Our target is a DUF2442 domain-containing protein from Ruminococcus, and our binder is an antibody Fv, a heavy variable domain (HC) paired with a light one (LC). Every structure and outcome here is computed, not measured, and only experiments could confirm any of it.

Target sequence: MKTVISVQPLSNYRLLLEFDNGEKRIGDISPLLAKPVFTFLKDTVFFNAVYIECGAVTWKDQNGNEVDICPDKLYMDSVPA
Starting design, HC then LC: VH: QVQLQQSAAELARPGASVKMSCKASGYTFANYEMHWIKQRPGQGLEWIGYILPSADFTEYNQKFRDKTTLTADKSSSTAYMQLSSLTSEDSAVYYCARYDNLLGGLAYWGQGTLVTVSA VL: QAVVTQESALTTSPGETVTLTCRSSTGAVTDLQNANWVQEKPDHLFTGLIGGTSNRFPGVPARFSGSLIGDKAALTITGAQTEDEAIYFCALQYGPDTVFGGGTKLTVL

The two are predicted to dock like this:
């Protein structure tokens, strides 16, 4: 049960993350860009407008809909910073 | 107007270390990745790595990981690169360049710092 | 490791359209490689032109455009000018790594 407490976009579709356990990790979002729900993030204007909502990394797509990543999944798929 | 002013040319002996600077102005220094690039005559450009000053976070090209140390001083808006254990292979012009996350690239470049390593 | 390949030299004339290309040894260049184009003029004067494949940086003339053409990234200069004579580097990103091409020397006669 991990939650994200800070997020900062890095170059090349990656995120610098801090989780509530104090760990700093790097999340690579590029594999998700092949999925239809995340394709809008190929546009760096959208990608860099990342924020945290209820402990989850979140974006708004071109229609204003919220798209997020499960914090536990993001923790498992990230690597130590 | 974003400006990156790099320190003066360095003349050094093999085995020594040099530390060069890149002073930034015209933007919020801490919030942008500062990248470093090497140019040897006839070798083109090689990416060294970057620092994100707000997080004191660095990533390096594996080739340069044991050669270089990237640091930043947020109070003076200055990024630094130190080269250690110099050899003739380190003779080059070194550039700092600011990454623009929104536009996805290295928009602004410093004027370069020439390092000459000679016995 | 990936190798990024560019034409070594191209010649054009004022008013002509010229396209420079950037090829990856790993396969087709897509937006995931985040193609960059950088101009080098005499005395090591570097200026960024294009990032994110097609995003023109502030102050870059509109005659410069970036795109994907086939399997390659491309820089197109529509209506080349004599001051466009320079060396042009592309860079592609692979995870955390940035890899530069060898550069294209553009001559405008």
């Amino acid at each position: 049960m991990k939650t994200v407490i800070s997020v900062q976009p890095l170059s090349n579709y990656r995120l610098l993350l801090e989780f509530d356990n104090g760990e700093k990790r790097i999340g690579d979002i590029s594999p998700l860009l092949a999925k239809p729900v995340f394709t809008f993030l190929k546009d760096t204007v959208f990608f860099n407008a990342v924020y945290i909502e209820c402990g989850a990394v979140t974006w708004k797509d071109q229609n204003g809909n919220e798209v997020d990543i499960c914090p536990d999944k993001l923790y498992m798929d990230s690597v130590p910073a | 107007q974003v400006q990156l002013q790099q320190s003066a040319a360095e003349l050094a002996r093999p085995g020594a270390s040099v530390k060069m600077s890149c002073k930034a102005s015209g933007y919020t220094f801490a919030n942008y990745e500062m990248h470093w690039i090497k140019q040897r005559p006839g070798q083109g450009l090689e990416w060294i790595g970057y620092i994100l000053p707000s997080a004191d976070f660095t990533e390096y090209n594996q080739k340069f990981r044991d050669k270089t140390t990237l640091t930043a001083d947020k109070s003076s808006s200055t990024a630094y690169m130190q080269l250690s254990s110099l050899t003739s292979e380190d003779s080059a012009v070194y550039y700092c360049a600011r990454y623009d996350n929104l536009l996805g690239g290295l928009a602004y470049w410093g004027q370069g710092t020439l390092v000459t390593v000679s016995a | 490791q990936a190798v990024v390949t560019q034409e070594s030299a191209l010649t054009t004339s004022p008013g002509e359209t010229v396209t420079l290309t950037c090829r990856s040894s790993t396969g087709a260049v897509t937006d995931l490689q985040n193609a960059n184009w950088v101009q080098e003029k005499p005395d090591h004067l570097f200026t960024g032109l294009i990032g994110g494949t097609s995003n023109r940086f502030p102050g870059v003339p509109a005659r410069f455009s970036g795109s994907l053409i086939g399997d390659k990234a491309a820089l197109t200069i529509t209506g080349a000018q004599t001051e466009d004579e320079a060396i042009y580097f592309c860079a592609l990103q692979y995870g955390p790594d940035t890899v530069f091409g060898g550069g294209t020397k553009l001559t405008v006669l």

Residues are numbered sequentially along each chain. How does the starting design sit? HC covers most of the site. In CDR-H1, the side chain of HC Glu33 hydrogen-bonds to target Ser11, backbone included. In CDR-H2, HC Leu52 packs against target Gln8, HC Phe57 lies on the greasy patch of target Leu10, Leu16 and Ile26, and HC Glu59 forms a salt bridge with target Arg14. In CDR-H3, HC Tyr99 packs against target Ser11, while the backbones of HC Asn101 and HC Leu102 hydrogen-bond to target Asn48 and Thr44; HC Leu102 also packs against target Val45. LC takes the neighboring loop: LC Leu32 rests on target Tyr13, and LC Gln93 and the backbone of LC Gly95 meet target Asn12. This is our first parent sequence. A mutation is carried forward only when its trial improves on the parent.

What happens in the first trial, HC E59Q + HC Y99R, which removes a negative charge from CDR-H2 and puts a positive one in CDR-H3?

Prediction: the modelled interface deteriorates greatly, and the parent sequence stays. HC Glu59 had its salt bridge with target Arg14, and HC Tyr99 packed on target Ser11. The new complex isn't modelled with confidence, so there are no trustworthy new contacts to read. Glutamine has no charge to offer an arginine, which probably hurts, but the pair can't tell us how the blame divides.

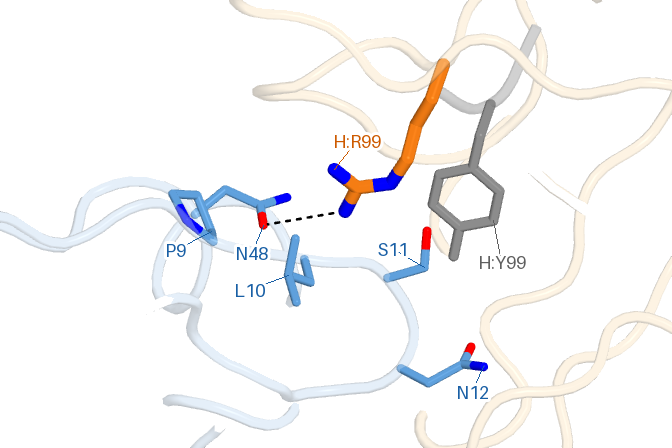
Close-up of HC Y99R, with the old side chain gray, the new one orange and target Pro9, Leu10, Ser11, Asn12 and Asn48 in blue. Dashes in these pictures mark polar contacts in a single prediction; the text follows the consensus of the predictions, so the two can differ.

Next trial: HC G104Q, in CDR-H3. What does a long polar side chain do where there was none?

Prediction: the modelled interface improves, and HC Gln104 joins the parent sequence. HC Gly104 had no steady contact with the target; HC Gln104 packs against target Thr44. The likely reason is simple: a glycine has no side chain to reach with, and a glutamine does.

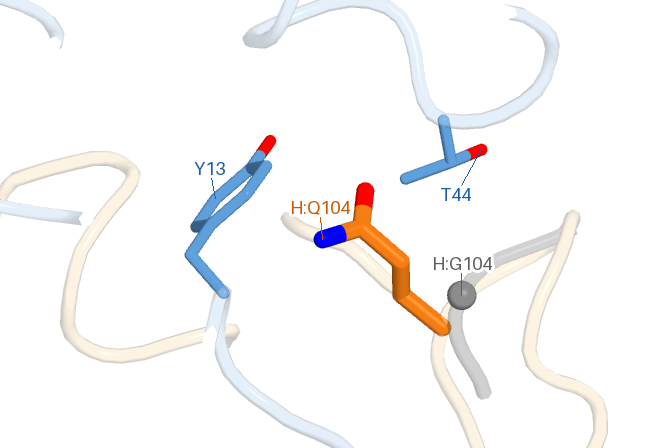
Close-up of HC G104Q beside target Tyr13 and Thr44.

Now a pair across the two chains: HC N101L + LC N34S. One swaps a polar residue for a greasy one in CDR-H3; the other shortens a polar residue in CDR-L1. Better or worse?

Prediction: better again; the modelled interface improves and both mutations are kept. HC Asn101 made only light contact with target Pro9, Thr44 and Asn48. HC Leu101 packs on target Pro9, Leu10 and Ser11, and its backbone hydrogen-bonds to target Asn48. LC position 34 changes less, brushing target Asn12 before and target Asn12 and Tyr13 after. Leucine presumably suits the nonpolar surface of target Pro9 and Leu10, though the two mutations aren't separated here.

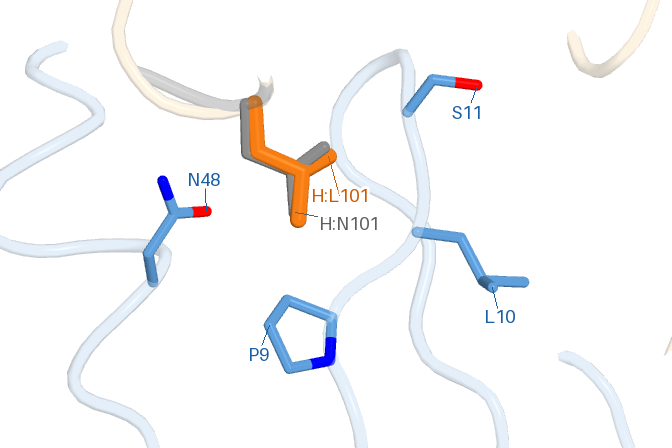
Close-up of HC N101L with target Pro9, Leu10, Ser11 and Asn48.

Consider HC F57L + LC Q93M. A ring gives way to a smaller branched chain in CDR-H2, and a polar residue to a greasy one in CDR-L3. What follows?

Prediction: the modelled interface improves, and the parent sequence takes up both. Curiously, the direct contacts hardly move. HC residue 57 still packs on target Leu10, Leu16, Ile26 and Ala81, and LC residue 93 still packs on target Asn12. The differences lie around them: HC Tyr50 gains a hydrogen bond to target Arg14 and HC Glu59 now also packs on target Ile26, while HC Leu52 loses its packing on target Gln8 and HC Leu101 its packing on target Ser11. Perhaps the smaller leucine lets its neighbors settle, but the contacts don't prove it.

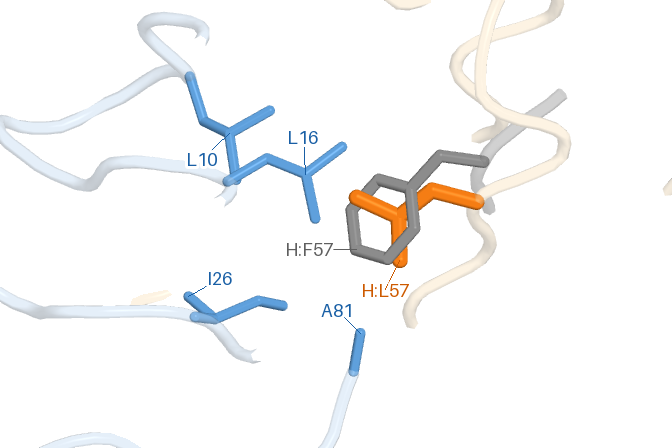
Close-up of HC F57L over target Leu10, Leu16, Ile26 and Ala81.

Stay at that CDR-H2 position and try HC L57N. Can a polar side chain of similar size do the same job?

Prediction: no, the modelled interface deteriorates, and HC Leu57 stays. The leucine packed on target Leu10, Leu16, Ile26 and Ala81; the asparagine only grazes target Leu10, Ile26 and Ala81. Nearby, HC Glu59 loses both its salt bridge with target Arg14 and its packing on target Ile26, although LC Pro96 now packs on that arginine. A polar amide is likely a poor match for a nonpolar patch, and here the mutation stands alone, so the loss is its own.

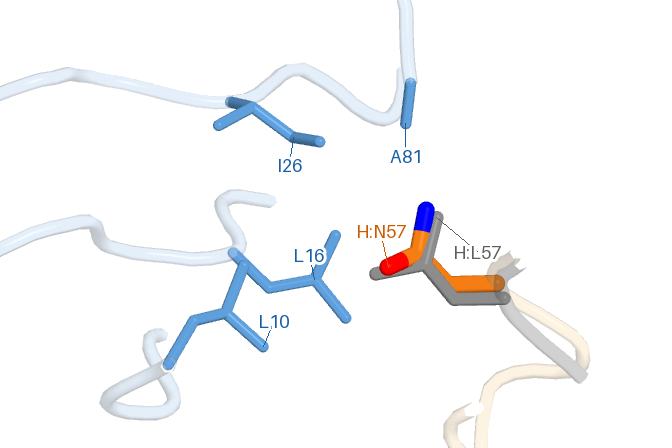
Close-up of HC L57N at target Leu10, Leu16, Ile26 and Ala81.

What about HC Y50S + LC Y94R, which trims a tyrosine in CDR-H2 and turns another, in CDR-L3, into an arginine?

Prediction: the modelled interface deteriorates, and neither mutation is kept. HC Tyr50 hydrogen-bonded to target Arg14; HC Ser50 has no steady contact, probably because it is too short. LC Tyr94 only brushed target Asn12, and LC Arg94 does little more, skimming target Asn12, Asp28 and Ser30. HC Glu33 also loses its packing on target Ser11, and HC Glu59 its packing on target Ile26. LC Met93 trades its packing on target Asn12 for a backbone hydrogen bond to the same residue. The pair leaves the blame shared.

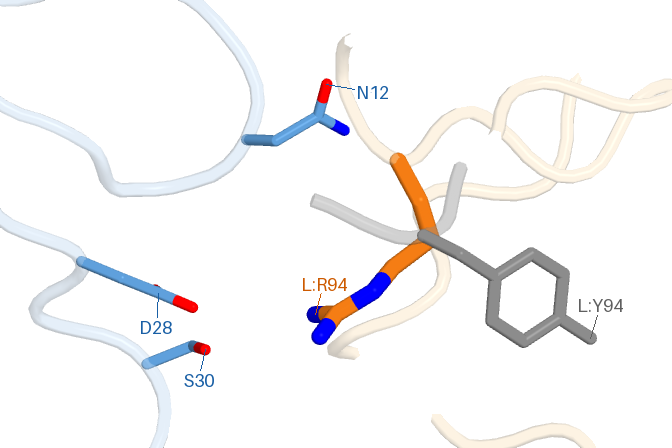
Close-up of LC Y94R near target Asn12, Asp28 and Ser30.

Now HC Q104W + LC M93L: a large aromatic ring in CDR-H3, and one greasy side chain for another in CDR-L3. Does more bulk mean more binding?

Prediction: not here; the modelled interface deteriorates greatly, and the parent sequence is unchanged. HC Gln104 hydrogen-bonded to target Tyr13 and packed on target Thr44. HC Trp104 touches more, packing on target Tyr13, Lys42, Thr44 and Phe47, while LC Leu93 stays on target Asn12. Yet HC Glu59 loses its packing on target Ile26 and HC Leu102 its packing on target Val45. Plausibly the big ring costs its neighbors more than it gains.

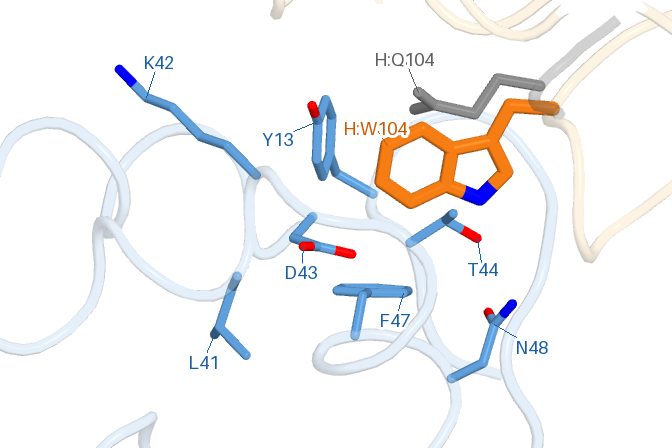
Close-up of HC Q104W with target Tyr13, Leu41, Lys42, Asp43, Thr44, Phe47 and Asn48.

How much can one small trim matter? The trial is HC L101V, in CDR-H3.

Prediction: a great deal; the modelled interface deteriorates greatly, and HC Leu101 remains. The leucine packed on target Pro9 and Leu10, and its backbone hydrogen-bonded to target Asn48. Valine keeps the backbone bond and target Leu10 but loses target Pro9, presumably because it is shorter. HC Leu57 also lets go of target Leu16, and HC Glu59 of target Ile26.

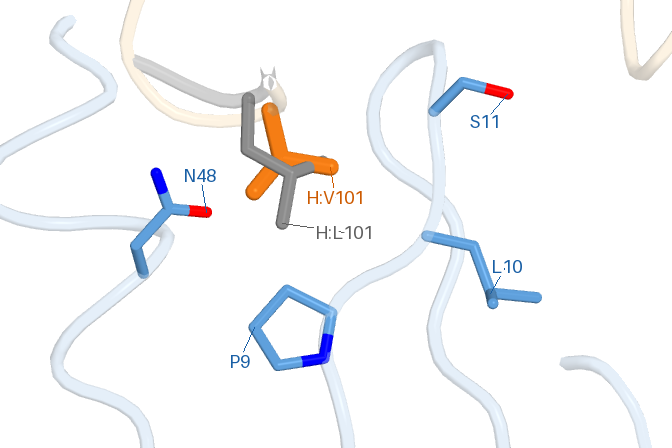
Close-up of HC L101V with target Pro9, Leu10, Ser11 and Asn48.

The same position takes a charge in HC L52I + HC L101K, alongside a change of branching in CDR-H2. What do you expect?

Prediction: the modelled interface deteriorates, and both mutations are dropped. HC Ile52 does better locally, packing on target Leu10 where HC Leu52 only skimmed it and target Gln8. HC Lys101 keeps its backbone bond to target Asn48 but loses all packing on target Pro9 and Leu10, as one might expect of a charged side chain offered to a greasy surface. HC Leu57 also leaves target Leu10. HC Glu59 loses its salt bridge with target Arg14 and its packing on target Ile26, while HC Glu33 picks up a salt bridge with that arginine.

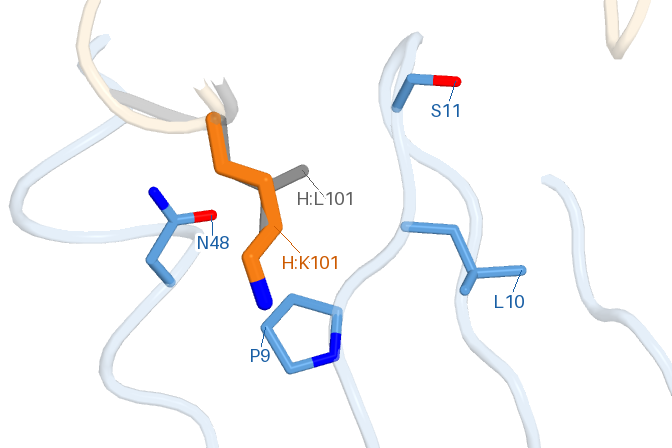
Close-up of HC L101K with target Pro9, Leu10, Ser11 and Asn48.

What if phenylalanine returns to CDR-H2 while the CDR-H3 glutamine is shortened, in HC L57F + HC Q104N?

Prediction: the modelled interface deteriorates greatly, so the parent sequence keeps its leucine and glutamine. HC Phe57 packs on the same target Leu10, Leu16, Ile26 and Ala81 as the leucine. HC Asn104, though, only grazes target Tyr13 and Thr44, where HC Gln104 had a hydrogen bond and packing; its shorter side chain is a likely cause. HC Leu52 regains target Gln8, and HC Glu59 loses target Ile26.

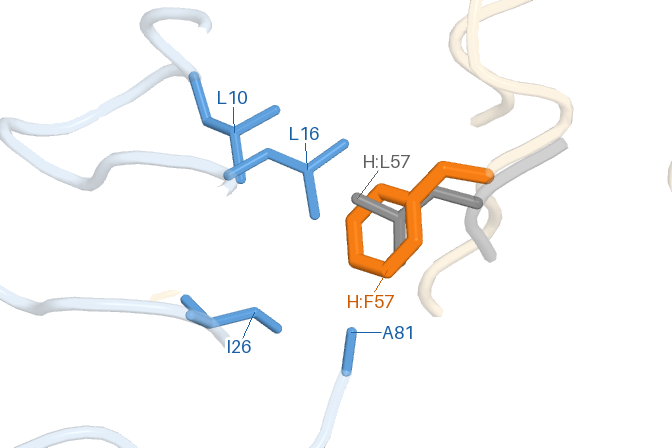
Close-up of HC L57F at target Leu10, Leu16, Ile26 and Ala81.

Next, HC L102V + LC Y94R: a smaller greasy residue in CDR-H3, and the CDR-L3 arginine once more. Does it fare better in this company?

Prediction: the modelled interface deteriorates, and neither is kept. HC Val102 retains the backbone hydrogen bond to target Thr44 but loses the packing on target Val45. LC Arg94 does find a salt bridge with target Asp28, as opposite charges can. Still, LC Met93 again swaps its packing on target Asn12 for a backbone hydrogen bond. A new salt bridge evidently doesn't guarantee a better interface.

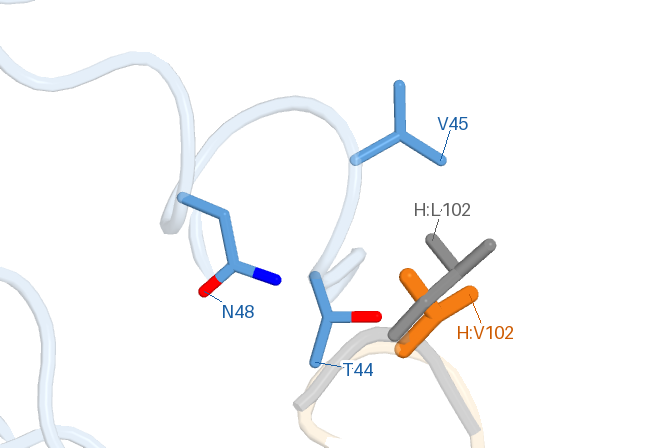
Close-up of HC L102V with target Thr44, Val45 and Asn48.

Does the shape of a greasy side chain matter in CDR-L1? The trial is LC L32I.

Prediction: the modelled interface holds about level, and with no gain the parent sequence keeps its leucine. LC Leu32 packed on target Tyr13 and Leu33; LC Ile32 packs on target Ser30 and Leu33. One contact is exchanged for another, probably because the two side chains are alike in size and polarity.

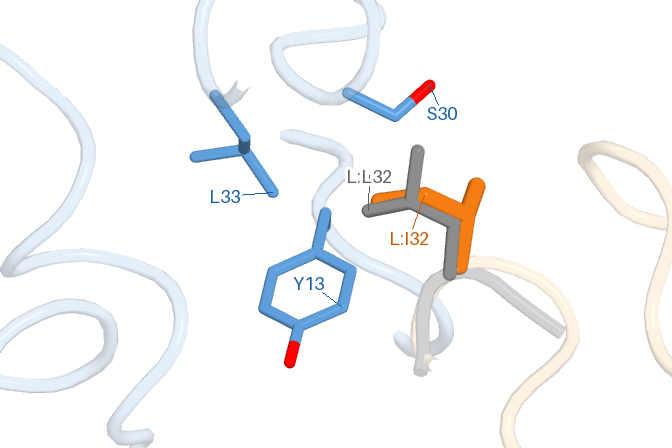
Close-up of LC L32I with target Tyr13, Ser30 and Leu33.

Try HC Q104L + LC M93V, which makes CDR-H3 greasier and trims CDR-L3. Is the glutamine's polarity worth keeping?

Prediction: the modelled interface deteriorates, and both mutations are set aside. HC Leu104 packs on target Tyr13 and Thr44 but can't replace the side-chain hydrogen bond to target Tyr13, a likely part of the cost. LC Val93 still packs on target Asn12. Elsewhere, HC Ser54 loses its hydrogen bond to target Gln8, LC Leu32 its packing on target Tyr13, and LC Gly95 its backbone hydrogen bond to target Asn12.

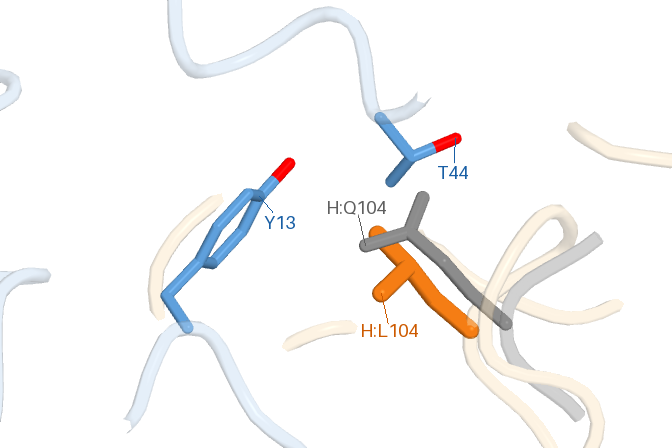
Close-up of HC Q104L with target Tyr13 and Thr44.

Can a big ring stand in for an acid in CDR-H2? This is HC E59W, on its own.

Prediction: it can't; the modelled interface deteriorates, and HC Glu59 stays. The glutamate held a salt bridge with target Arg14 and packed on target Ile26. The tryptophan keeps only the packing, since it has no charge to pair with the arginine. HC Glu33 now forms a salt bridge with target Arg14 and LC Pro96 packs on it, but HC Leu57 loses target Leu16, and the exchange seems not to pay.

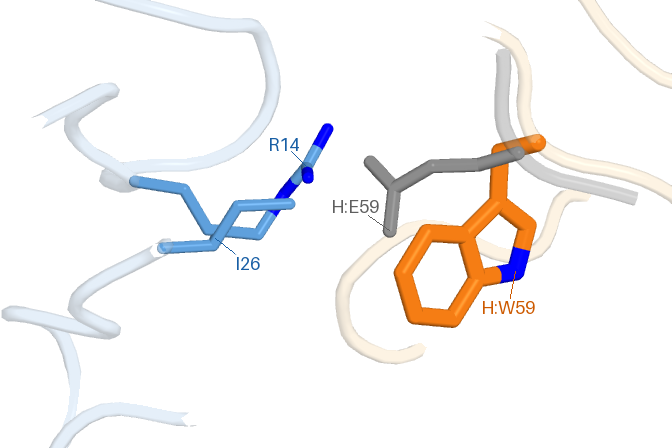
Close-up of HC E59W with target Arg14 and Ile26.

And the other acid? HC E33M replaces the CDR-H1 glutamate with a greasy side chain.

Prediction: the modelled interface deteriorates greatly, and the glutamate is retained. HC Glu33 hydrogen-bonded to target Ser11, backbone included, and packed on it. The variant's complex isn't modelled confidently, so its contacts can't be read. Methionine is presumably a poor substitute for those polar bonds.

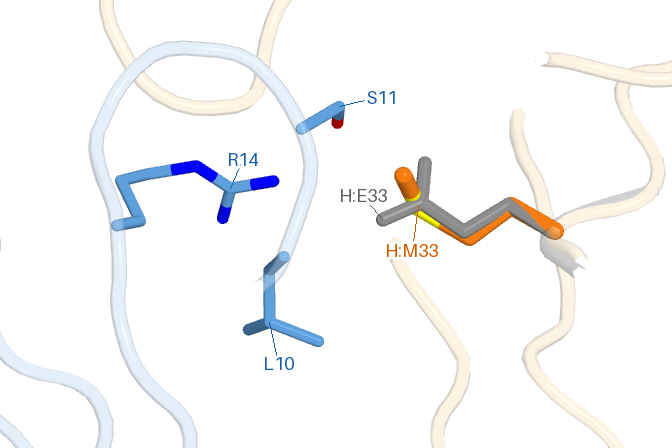
Close-up of HC E33M, laid onto the earlier design's pose, with target Leu10, Ser11 and Arg14.

We have seen HC L102V in company. What does it do alone?

Prediction: very little; the modelled interface stays about the same, so the parent sequence keeps its leucine. The valine again loses target Val45 but holds the backbone hydrogen bond to target Thr44, which may be what counts here. Compare the earlier pair: that loss now points toward LC Y94R, or toward the combination.

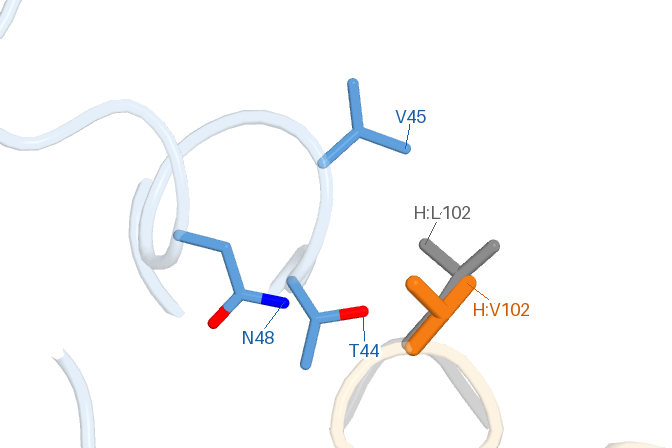
Close-up of HC L102V alone with target Thr44, Val45 and Asn48.

What of HC L57F + LC L32G, a ring in CDR-H2 and an empty place in CDR-L1?

Prediction: the modelled interface deteriorates greatly, and both mutations are discarded. HC Phe57 again covers the leucine's patch, target Leu10, Leu16, Ile26 and Ala81, while HC Glu59 again loses target Ile26. LC Leu32 packed on target Tyr13 and Leu33; LC Gly32 merely grazes target Asn12, as expected without a side chain. How much each contributes stays open.

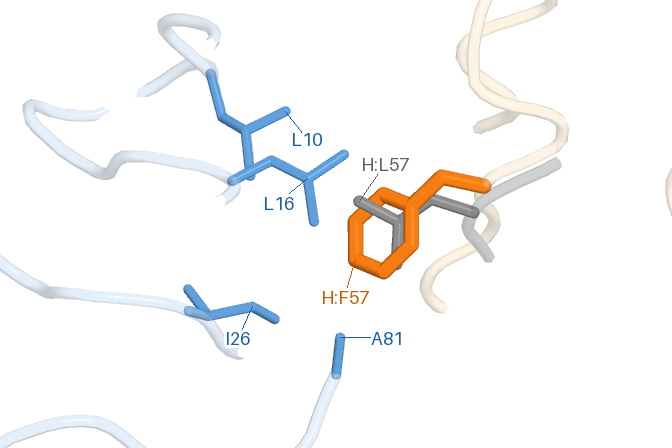
Close-up of HC L57F at target Leu10, Leu16, Ile26 and Ala81.

Finally, HC Y99T + HC Q104Y moves aromatic bulk from one end of CDR-H3 toward the other. Is that a fair trade?

Prediction: it isn't; the modelled interface deteriorates greatly, and the parent sequence stands. HC Tyr99 packed on target Ser11, while HC Thr99 has no steady contact, perhaps because it is smaller. HC Tyr104 gains plenty, packing on target Ser11, Asn12, Tyr13 and Thr44 and hydrogen-bonding to the backbone of target Tyr13. But HC Glu33 loses its packing on target Ser11, HC Tyr50 its hydrogen bond to target Arg14, and HC Leu101 its packing on target Leu10.

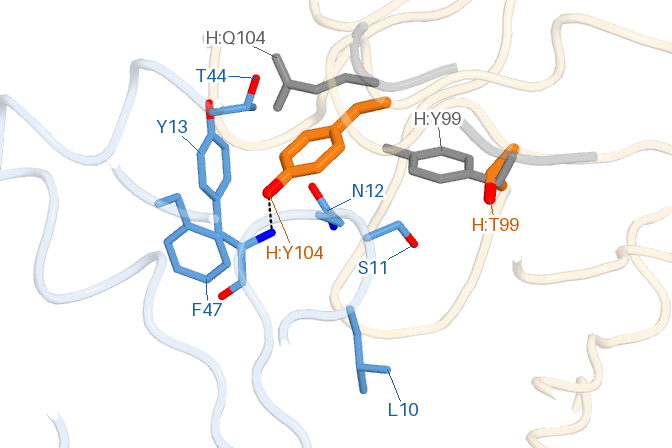
Close-up of HC Q104Y + HC Y99T with target Leu10, Ser11, Asn12, Tyr13, Thr44 and Phe47.

The overall best is therefore the parent sequence we have held since HC F57L + LC Q93M joined it. It carries those two with HC G104Q, HC N101L and LC N34S, and its interface is predicted to be far better than the starting design's.

Final design, HC then LC: VH: QVQLQQSAAELARPGASVKMSCKASGYTFANYEMHWIKQRPGQGLEWIGYILPSADLTEYNQKFRDKTTLTADKSSSTAYMQLSSLTSEDSAVYYCARYDLLLQGLAYWGQGTLVTVSA VL: QAVVTQESALTTSPGETVTLTCRSSTGAVTDLQSANWVQEKPDHLFTGLIGGTSNRFPGVPARFSGSLIGDKAALTITGAQTEDEAIYFCALMYGPDTVFGGGTKLTVL

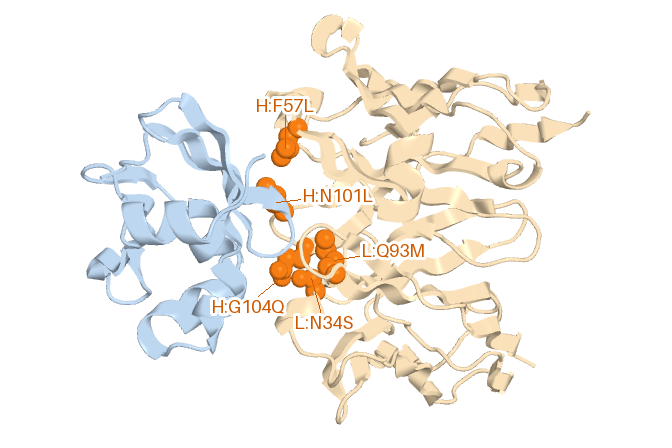
The whole final complex, target pale blue and binder pale orange, with the side chains that differ from the start as orange spheres.

So what does this target want from a binder, as far as the predictions go? They favor acids at HC 33 and HC 59, facing target Ser11 and Arg14; replacing either one alone is costly. They favor leucine at HC 57 on the greasy patch: asparagine fails alone, and phenylalanine fares badly in both of its pairs, though neither pair isolates it. They favor leucine at HC 101 against target Pro9 and Leu10, where even valine is too little. At HC 104, glutamine beats glycine outright; tryptophan, asparagine, leucine and tyrosine all lose, but always with a partner mutation. Keeping tyrosine at HC 50 and HC 99 looks prudent, again on paired evidence. HC 102 tolerates leucine or valine, and LC 32 leucine or isoleucine. Methionine at LC 93 sits in the best design, but its own share is unknown. Avoid polar or charged side chains on the greasy patches, be wary of arginine at LC 94, and don't assume that a larger side chain with more contacts makes a better interface.